The binder covers a patch of the ribosomal protein eL22 where helices, a strand and neighbouring loops meet. Aromatic and aliphatic side chains lie there alongside charged ones, offering both greasy surface and partners for salt bridges.

The target sequence: MAPRVPRGKKLVQNFNIDISDPAGDKIIDPAAFEKFLHDRIKVQGQTGNLGDVVTITRNGTDSIAVATKGPFSKRYLKYLSKKFLKKNKVREYLRVIAVNKNTYKLKYFNISNQEEEAEE

The starting design, an 80-residue minibinder: DEEEEAEEASLPADPREVARRFKAALKKADSAAEMFEVMREMVRENRHLRRFNRNRVLRLGFVAFIKRMLAELAAEEEQQ

Modelled complex:
């Protein structure tokens, strides 16, 4: 008898936080951000205990991947990302911008306005 | 002779000199608000620099400013 794979598995979501700009510039430490998320994400009301429900990995200096099993809010990641920026005294310089359904990017504040003028 | 004067006034700014002046202006800024004002002035004064990537210059100056502010904050905390 082959083992069964259950049908109707819980929601699996893969979120990404693109940190390539500030991490590449050494404004942010990717390991510190990964640890912050690990320590602050609540599962069933408790922090620091992710079990197999939330898995956090780094993709070099480019991004932090957050894989979840079950309901999980993308906006919760935005909230925690903003708190990390504030703790590290860089909130005034960096914004957390939604790039697509599952991805946030840390962008320098106001550079896009300057870039719009530069394109012509 | 008048053409020579007009020609000097119309020469494009050296991209390296633009970056140098921008960095010097940022050294005078002591807050995020002042830094953003310096950035806006740089863009306004250098709209003609199509061959120069203003975004690269802005990013380099911005990053240097952030690092200076963080270093000053760390130095203050050590004095406590």
């Amino acid at each position: 008898m082959a083992p069964r794979v259950p049908r109707g598995k819980k929601l699996v979501q893969n979120f990404n936080i693109d940190i390539s700009d500030p991490a590449g510039d050494k404004i942010i430490d990717p390991a510190a951000f990964e640890k912050f998320l690990h320590d602050r994400i609540k599962v069933q009301g408790q922090t620091g205990n992710l079990g197999d429900v939330v898995t956090i990995t780094r993709n070099g200096t480019d991004s932090i991947a957050v894989a979840t099993k079950g309901p999980f809010s993308k906006r919760y990641l935005k909230y925690l990302s903003k708190k990390f920026l504030k703790k590290n005294k860089v909130r005034e310089y960096l914004r957390v911008i939604a790039v697509n359904k599952n991805t946030y990017k840390l962008k320098y504040f106001n550079i896009s306005n300057q870039e719009e003028e530069a394109e012509e | 002779d008048e053409e020579e004067e007009a020609e000097e006034a119309s020469l494009p700014a050296d991209p390296r000199e633009v970056a140098r002046r921008f960095k010097a202006a940022l050294k005078k800024a002591d807050s995020a608000a002042e830094m953003f004002e310096v950035m806006r002035e740089m863009v306004r004064e250098n709209r003609h620099l199509r061959r120069f990537n203003r975004n690269r210059v802005l990013r380099l100056g911005f990053v240097a400013f952030i690092k200076r502010m963080l270093a000053e904050l760390a130095a203050e905390e050590e004095q406590q």

Every structure and binding outcome here comes from computational prediction, with nothing measured.

The binder initially meets the target with two helices. From helix 3, A32, M35, F36 and M39 rest against the target's E92, Y93, F109 and I111, respectively. Helix 4 runs from R59, beside the target's D21 and D25, across its I27, Y93 and Y108, to L70 and L73 at its K89. Each variant is built on and compared with the working design, the best one so far.

## Variant 1: I66L

I66L comes with a predicted loss of affinity. The binder's I66, on helix 4, nestles among the target's I27, Y93 and Y108, and with leucine there is no reliable model of the complex. Leucine is just as large and greasy but branches farther from the backbone, so its shape may be the trouble. The starting design stays.

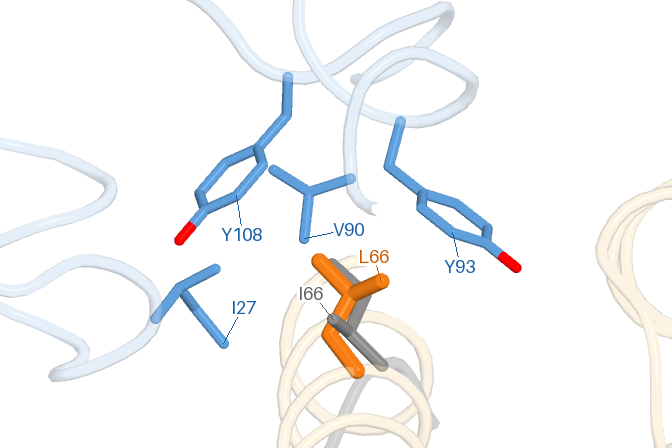
I66L, with the old side chain in gray, the new one in orange and the target's I27, V90, Y93 and Y108 in blue. Only one of the repeated predictions is pictured each time, with dashes for its possible hydrogen bonds; the text counts only contacts that most of the models share.

## Variant 2: A32H, F62I and V63K

For the A32H, F62I and V63K variant, predicted affinity declines sharply. In the working design, A32 touches the target's E92, F62 lies against Y93 and Y108, and V63 meets D25 and Y108. The variant finds no dependable placement. Two small side chains grow and a ring disappears all at once, so no single substitution can be blamed, and none is kept.

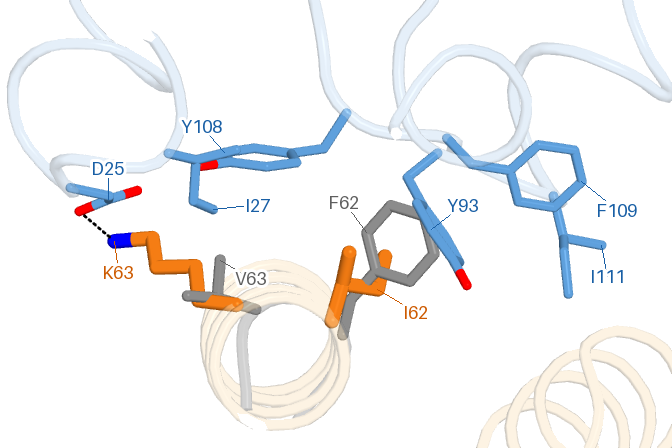
V63K and F62I with the target's D25, I27, Y93, Y108, F109 and I111.

## Variant 3: R54N and V63Y

Under R54N and V63Y, the interface is expected to become much weaker. Both sit on helix 4, where R54 has no lasting contact and V63 fits against the target's D25 and Y108. Crowding by the bulky tyrosine is a plausible cause, though the new pose is too uncertain to show it. Both are dropped.

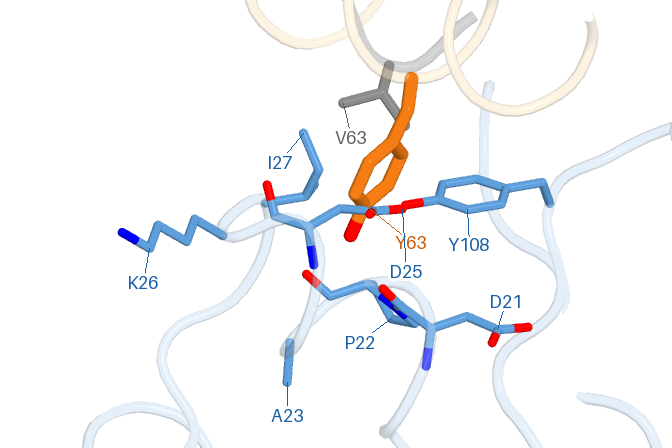
V63Y, laid onto the earlier design's pose, near the target's D21, D25, I27 and Y108.

## Variant 4: F36S and R59Y

Bearing F36S and R59Y, the binder is predicted to bind far less strongly. Serine removes the ring that leans on the target's F109, while tyrosine removes the positive charge that pairs with its D21 and D25. Either loss could explain why no convincing complex emerges, and the pair is discarded.

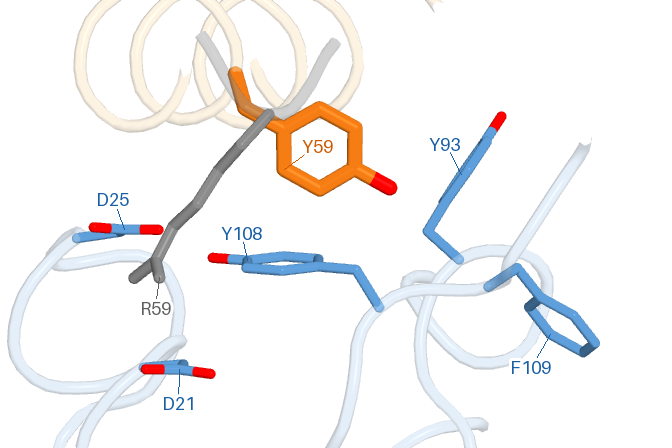
R59Y with the target's D21, D25, Y93, Y108 and F109.

## Variant 5: A32G, F36Y and I66L

When A32G, F36Y and I66L are introduced, the modelled complex is weaker. Glycine removes the methyl group facing the target's E92, tyrosine adds a hydroxyl to the ring against F109, and the binder's placement becomes uncertain. I66L is unfavorable alone, so this says little about the other two. The working design is unchanged.

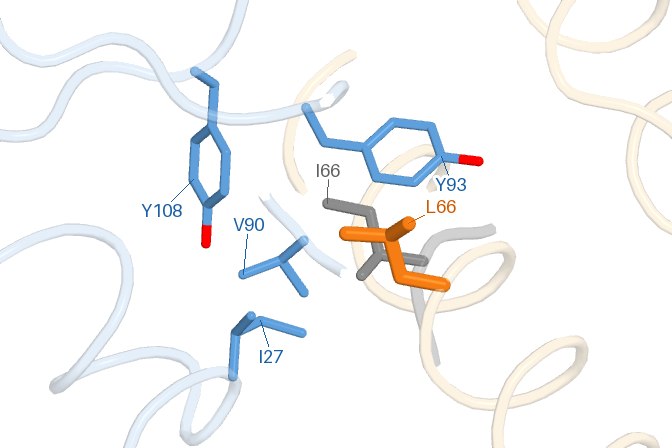
I66L among the target's I27, V90, Y93 and Y108.

## Variant 6: A32N and V63N

A32N and V63N bring a large predicted drop in affinity. Polar amides replace the small nonpolar groups beside the target's E92 and Y108, leaving no trustworthy pose, and neither is kept. Lysine, tyrosine and asparagine at binder position 63 have all appeared in much poorer variants. That suggests valine suits the spot, although each came with other changes.

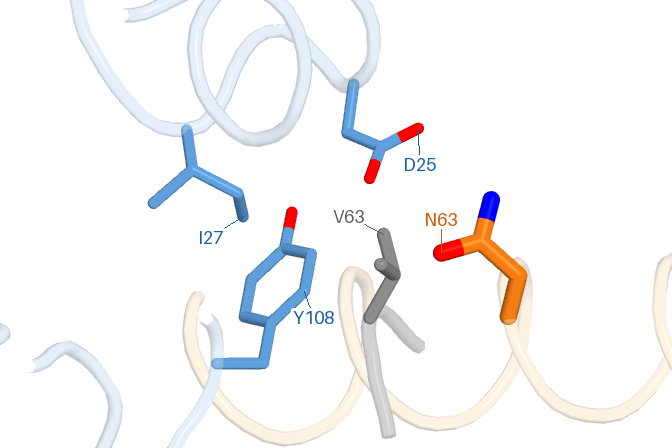
V63N, laid onto the earlier design's pose, with the target's D25, I27 and Y108.

## Variant 7: R51K, R54M and F62M

For the R51K, R54M and F62M variant, computed affinity improves greatly. All three lie on helix 4. Position 51 has no steady partner before or after, and M54 only grazes the target's S112. M62 keeps the contact with Y108 but gives up Y93, which the binder's A32 now reaches.

Flexible methionine may let the helices settle more comfortably than a rigid ring does, but the credit belongs to the set. It becomes the working design.

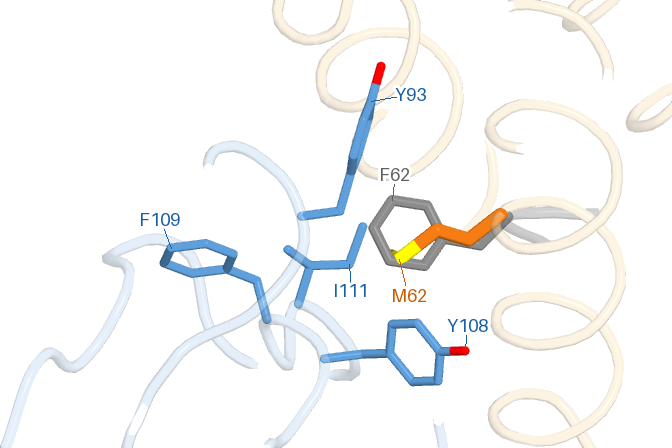
F62M with the target's Y93, Y108, F109 and I111.

## Variant 8: A32H and V43I

Under A32H and V43I, both on helix 3, the predicted interface weakens. Histidine touches the same target residues as alanine, E92 and Y93, while position 43 shifts from the target's S112 to I111. The larger side chains may fit less comfortably, but the contacts offer no clear explanation. Neither carries forward.

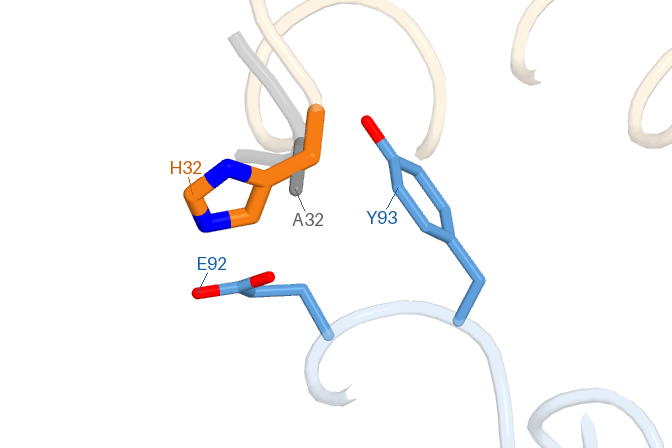
A32H beside the target's E92 and Y93.

## Variant 9: A19L

Bearing A19L, the binder is expected to bind more strongly. This helix 2 position makes no persistent contact with the target as either alanine or leucine. The larger hydrophobic side chain might steady the binder's own fold, an indirect effect that the contacts cannot confirm. A19L joins the working design.

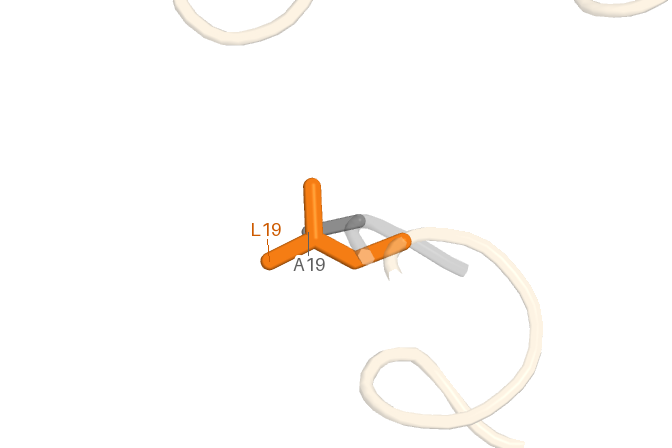
A19L, with no target residue close enough to be drawn.

## Variant 10: S10E and K27E

When S10E and K27E are introduced, the computed complex is about as tight as before. These positions, on helices 1 and 2, do not engage the target in either form. The added negative charge makes little apparent difference, and the pair is left out.

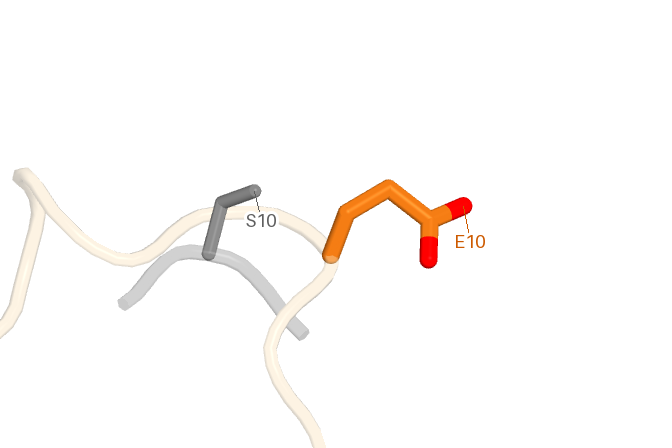
S10E, too far from the target for any of its residues to be drawn.

## Variant 11: D14E and K27E

D14E and K27E yield a predicted gain in affinity. Neither helix 2 position holds on to the target, and a hydrogen bond from the binder's N55 to the target's S112 actually disappears, so the contacts do not explain the gain. K27E also appears in the previous, neutral variant, which hints at D14E or the combination. Both are carried forward.

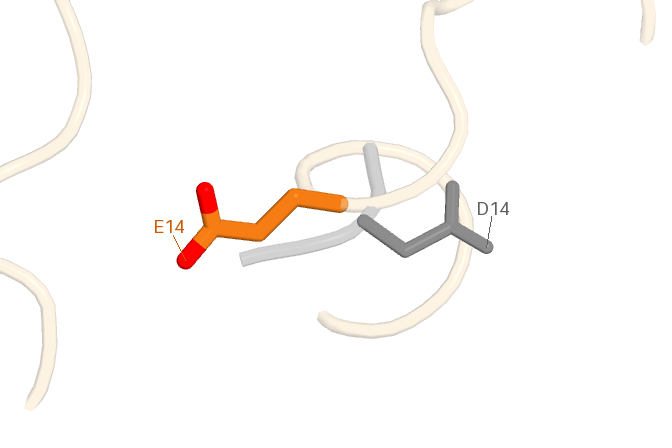
D14E, with the old binder laid onto the new pose and no target residue near enough to draw.

## Variant 12: F36Q

For the F36Q variant, predicted affinity declines. The phenylalanine on helix 3 spans the target's F109 and I111, whereas glutamine reaches only F109. A polar amide is probably a poor cover for this greasy loop, and F36 stays.

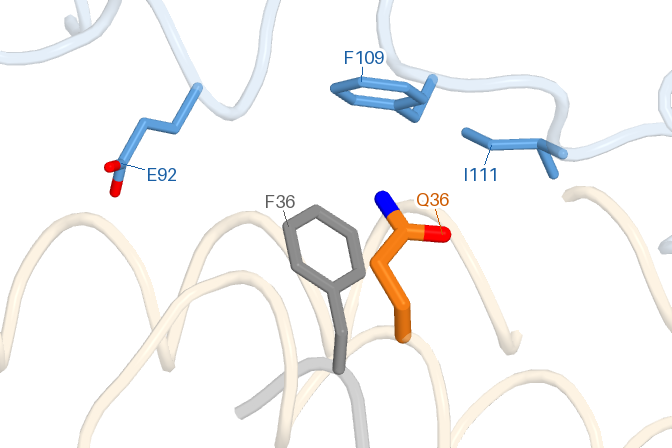
F36Q with the target's E92, F109 and I111.

## Variant 13: K51R

Under K51R, the modelled interface becomes neither clearly stronger nor weaker. In the working design, K51 now rests against the target's E117. Arginine instead brushes S112, N113 and Q114, and the binder's N55 regains its hydrogen bond to S112. Either positive side chain seems acceptable, which suggests that R51K was not the main source of the earlier gain. Lysine remains.

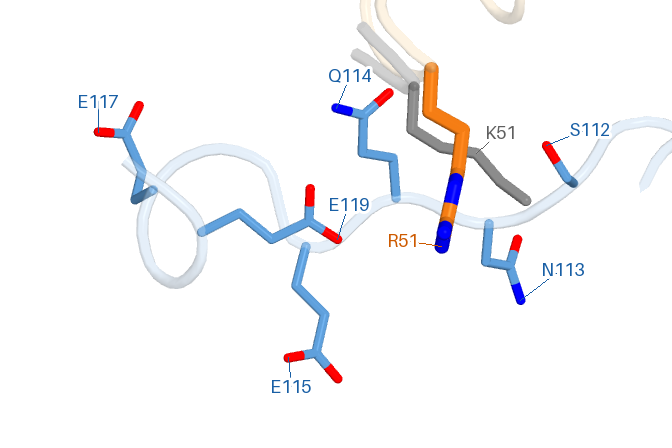
K51R near the target's S112, N113, Q114 and E117.

## Variant 14: F52A, F65K and I66M

Bearing F52A, F65K and I66M on helix 4, the binder is predicted to bind less strongly. Position 52 has no regular target contact either way, and M66 retains the target's I27, Y93 and Y108. However, K65 loses phenylalanine's contact with Y93, and the binder's L73 leaves the target's K89.

The binder's F36, M62 and V63 pick up Y93, I111 and I27, respectively, apparently without making up the difference. Losing the ring at 65 is a plausible cause, though it is not tested alone. The set is dropped.

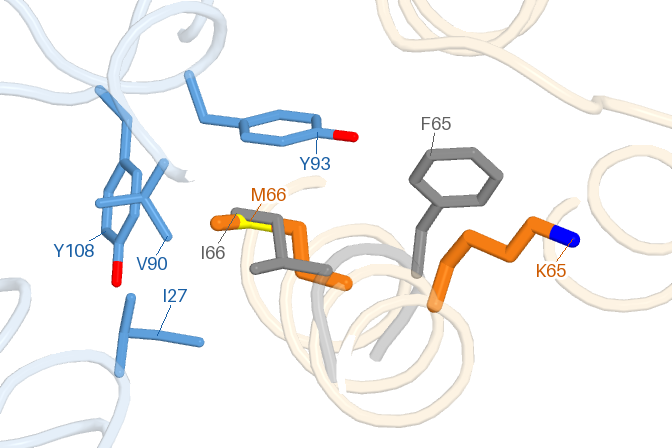
I66M and F65K with the target's I27, V90, Y93 and Y108.

## Variant 15: I66T

When I66T is introduced, the predicted complex is much weaker. Threonine still touches the target's I27 and Y93 but no longer reaches Y108. The binder's R59 also loses its packing and backbone hydrogen bond with the target's D21, while a salt bridge appears between the binder's D1 and the target's K26. A smaller, polar side chain probably underfills this hydrophobic pocket. I66 stays.

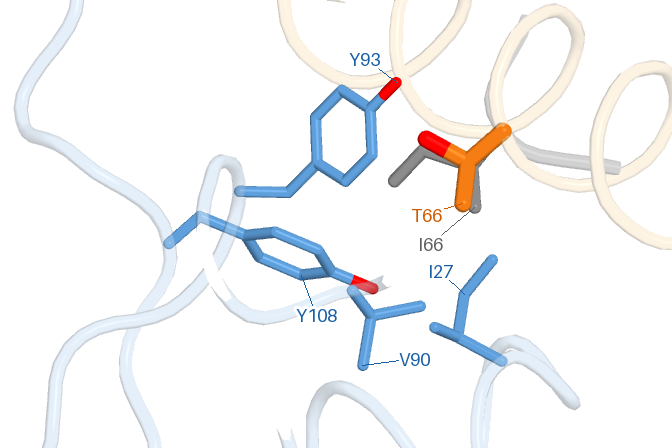
I66T with the target's I27, V90, Y93 and Y108.

## Variant 16: I66M

I66M leaves predicted affinity essentially unchanged. Methionine keeps all of isoleucine's partners and adds the target's V90. Elsewhere, the binder's F36 gains Y93, M62 gains I111 and D1 pairs with K26, all without a net benefit.

A flexible, nonpolar chain seems able to adapt to this pocket, which points to F52A or F65K as the likelier problem in variant 14. The working design keeps isoleucine.

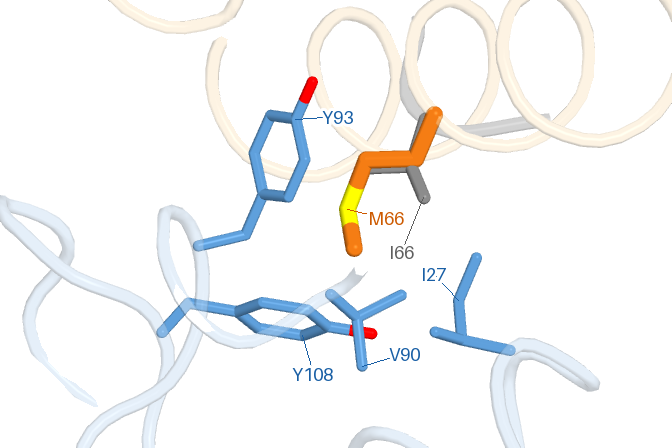
I66M surrounded by the target's I27, V90, Y93 and Y108.

## What eL22 wants from a binder

The best design overall is variant 11, which carries D14E, A19L, K27E, R51K, R54M and F62M. It has a confidently modelled interface and is predicted to bind far better than the start.

Its sequence: DEEEEAEEASLPAEPREVLRRFKAALEKADSAAEMFEVMREMVRENRHLRKFNMNRVLRLGMVAFIKRMLAELAAEEEQQ

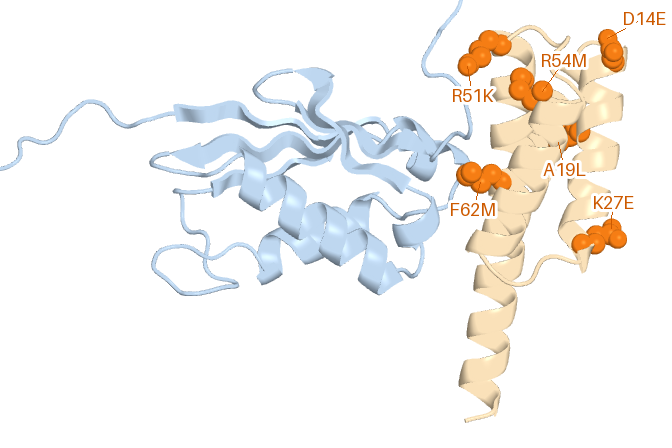
The whole final complex, with the target in pale blue, the binder in pale orange and side chains that differ from the start as orange spheres.

The predictions favor a hydrophobic core over the target's I27, Y93 and Y108. Binder position 66 does best with isoleucine or methionine, and position 36 with phenylalanine against the target's F109 and I111. Less direct evidence supports a small alanine at 32, methionine at 62, valine at 63 and phenylalanine at 65.

Around that core, the favored design pairs R59 with the target's D21 and D25, hydrogen bonds K67 to the backbone of D25, and lays L70 and L73 against K89. Position 51 accepts lysine or arginine, and changes away from the interface, such as A19L, can also help.

The predictions argue against leucine or threonine at 66 and glutamine at 36. More tentatively, they discourage bulky or polar replacements at 32 and 63, and giving up the charge at 59.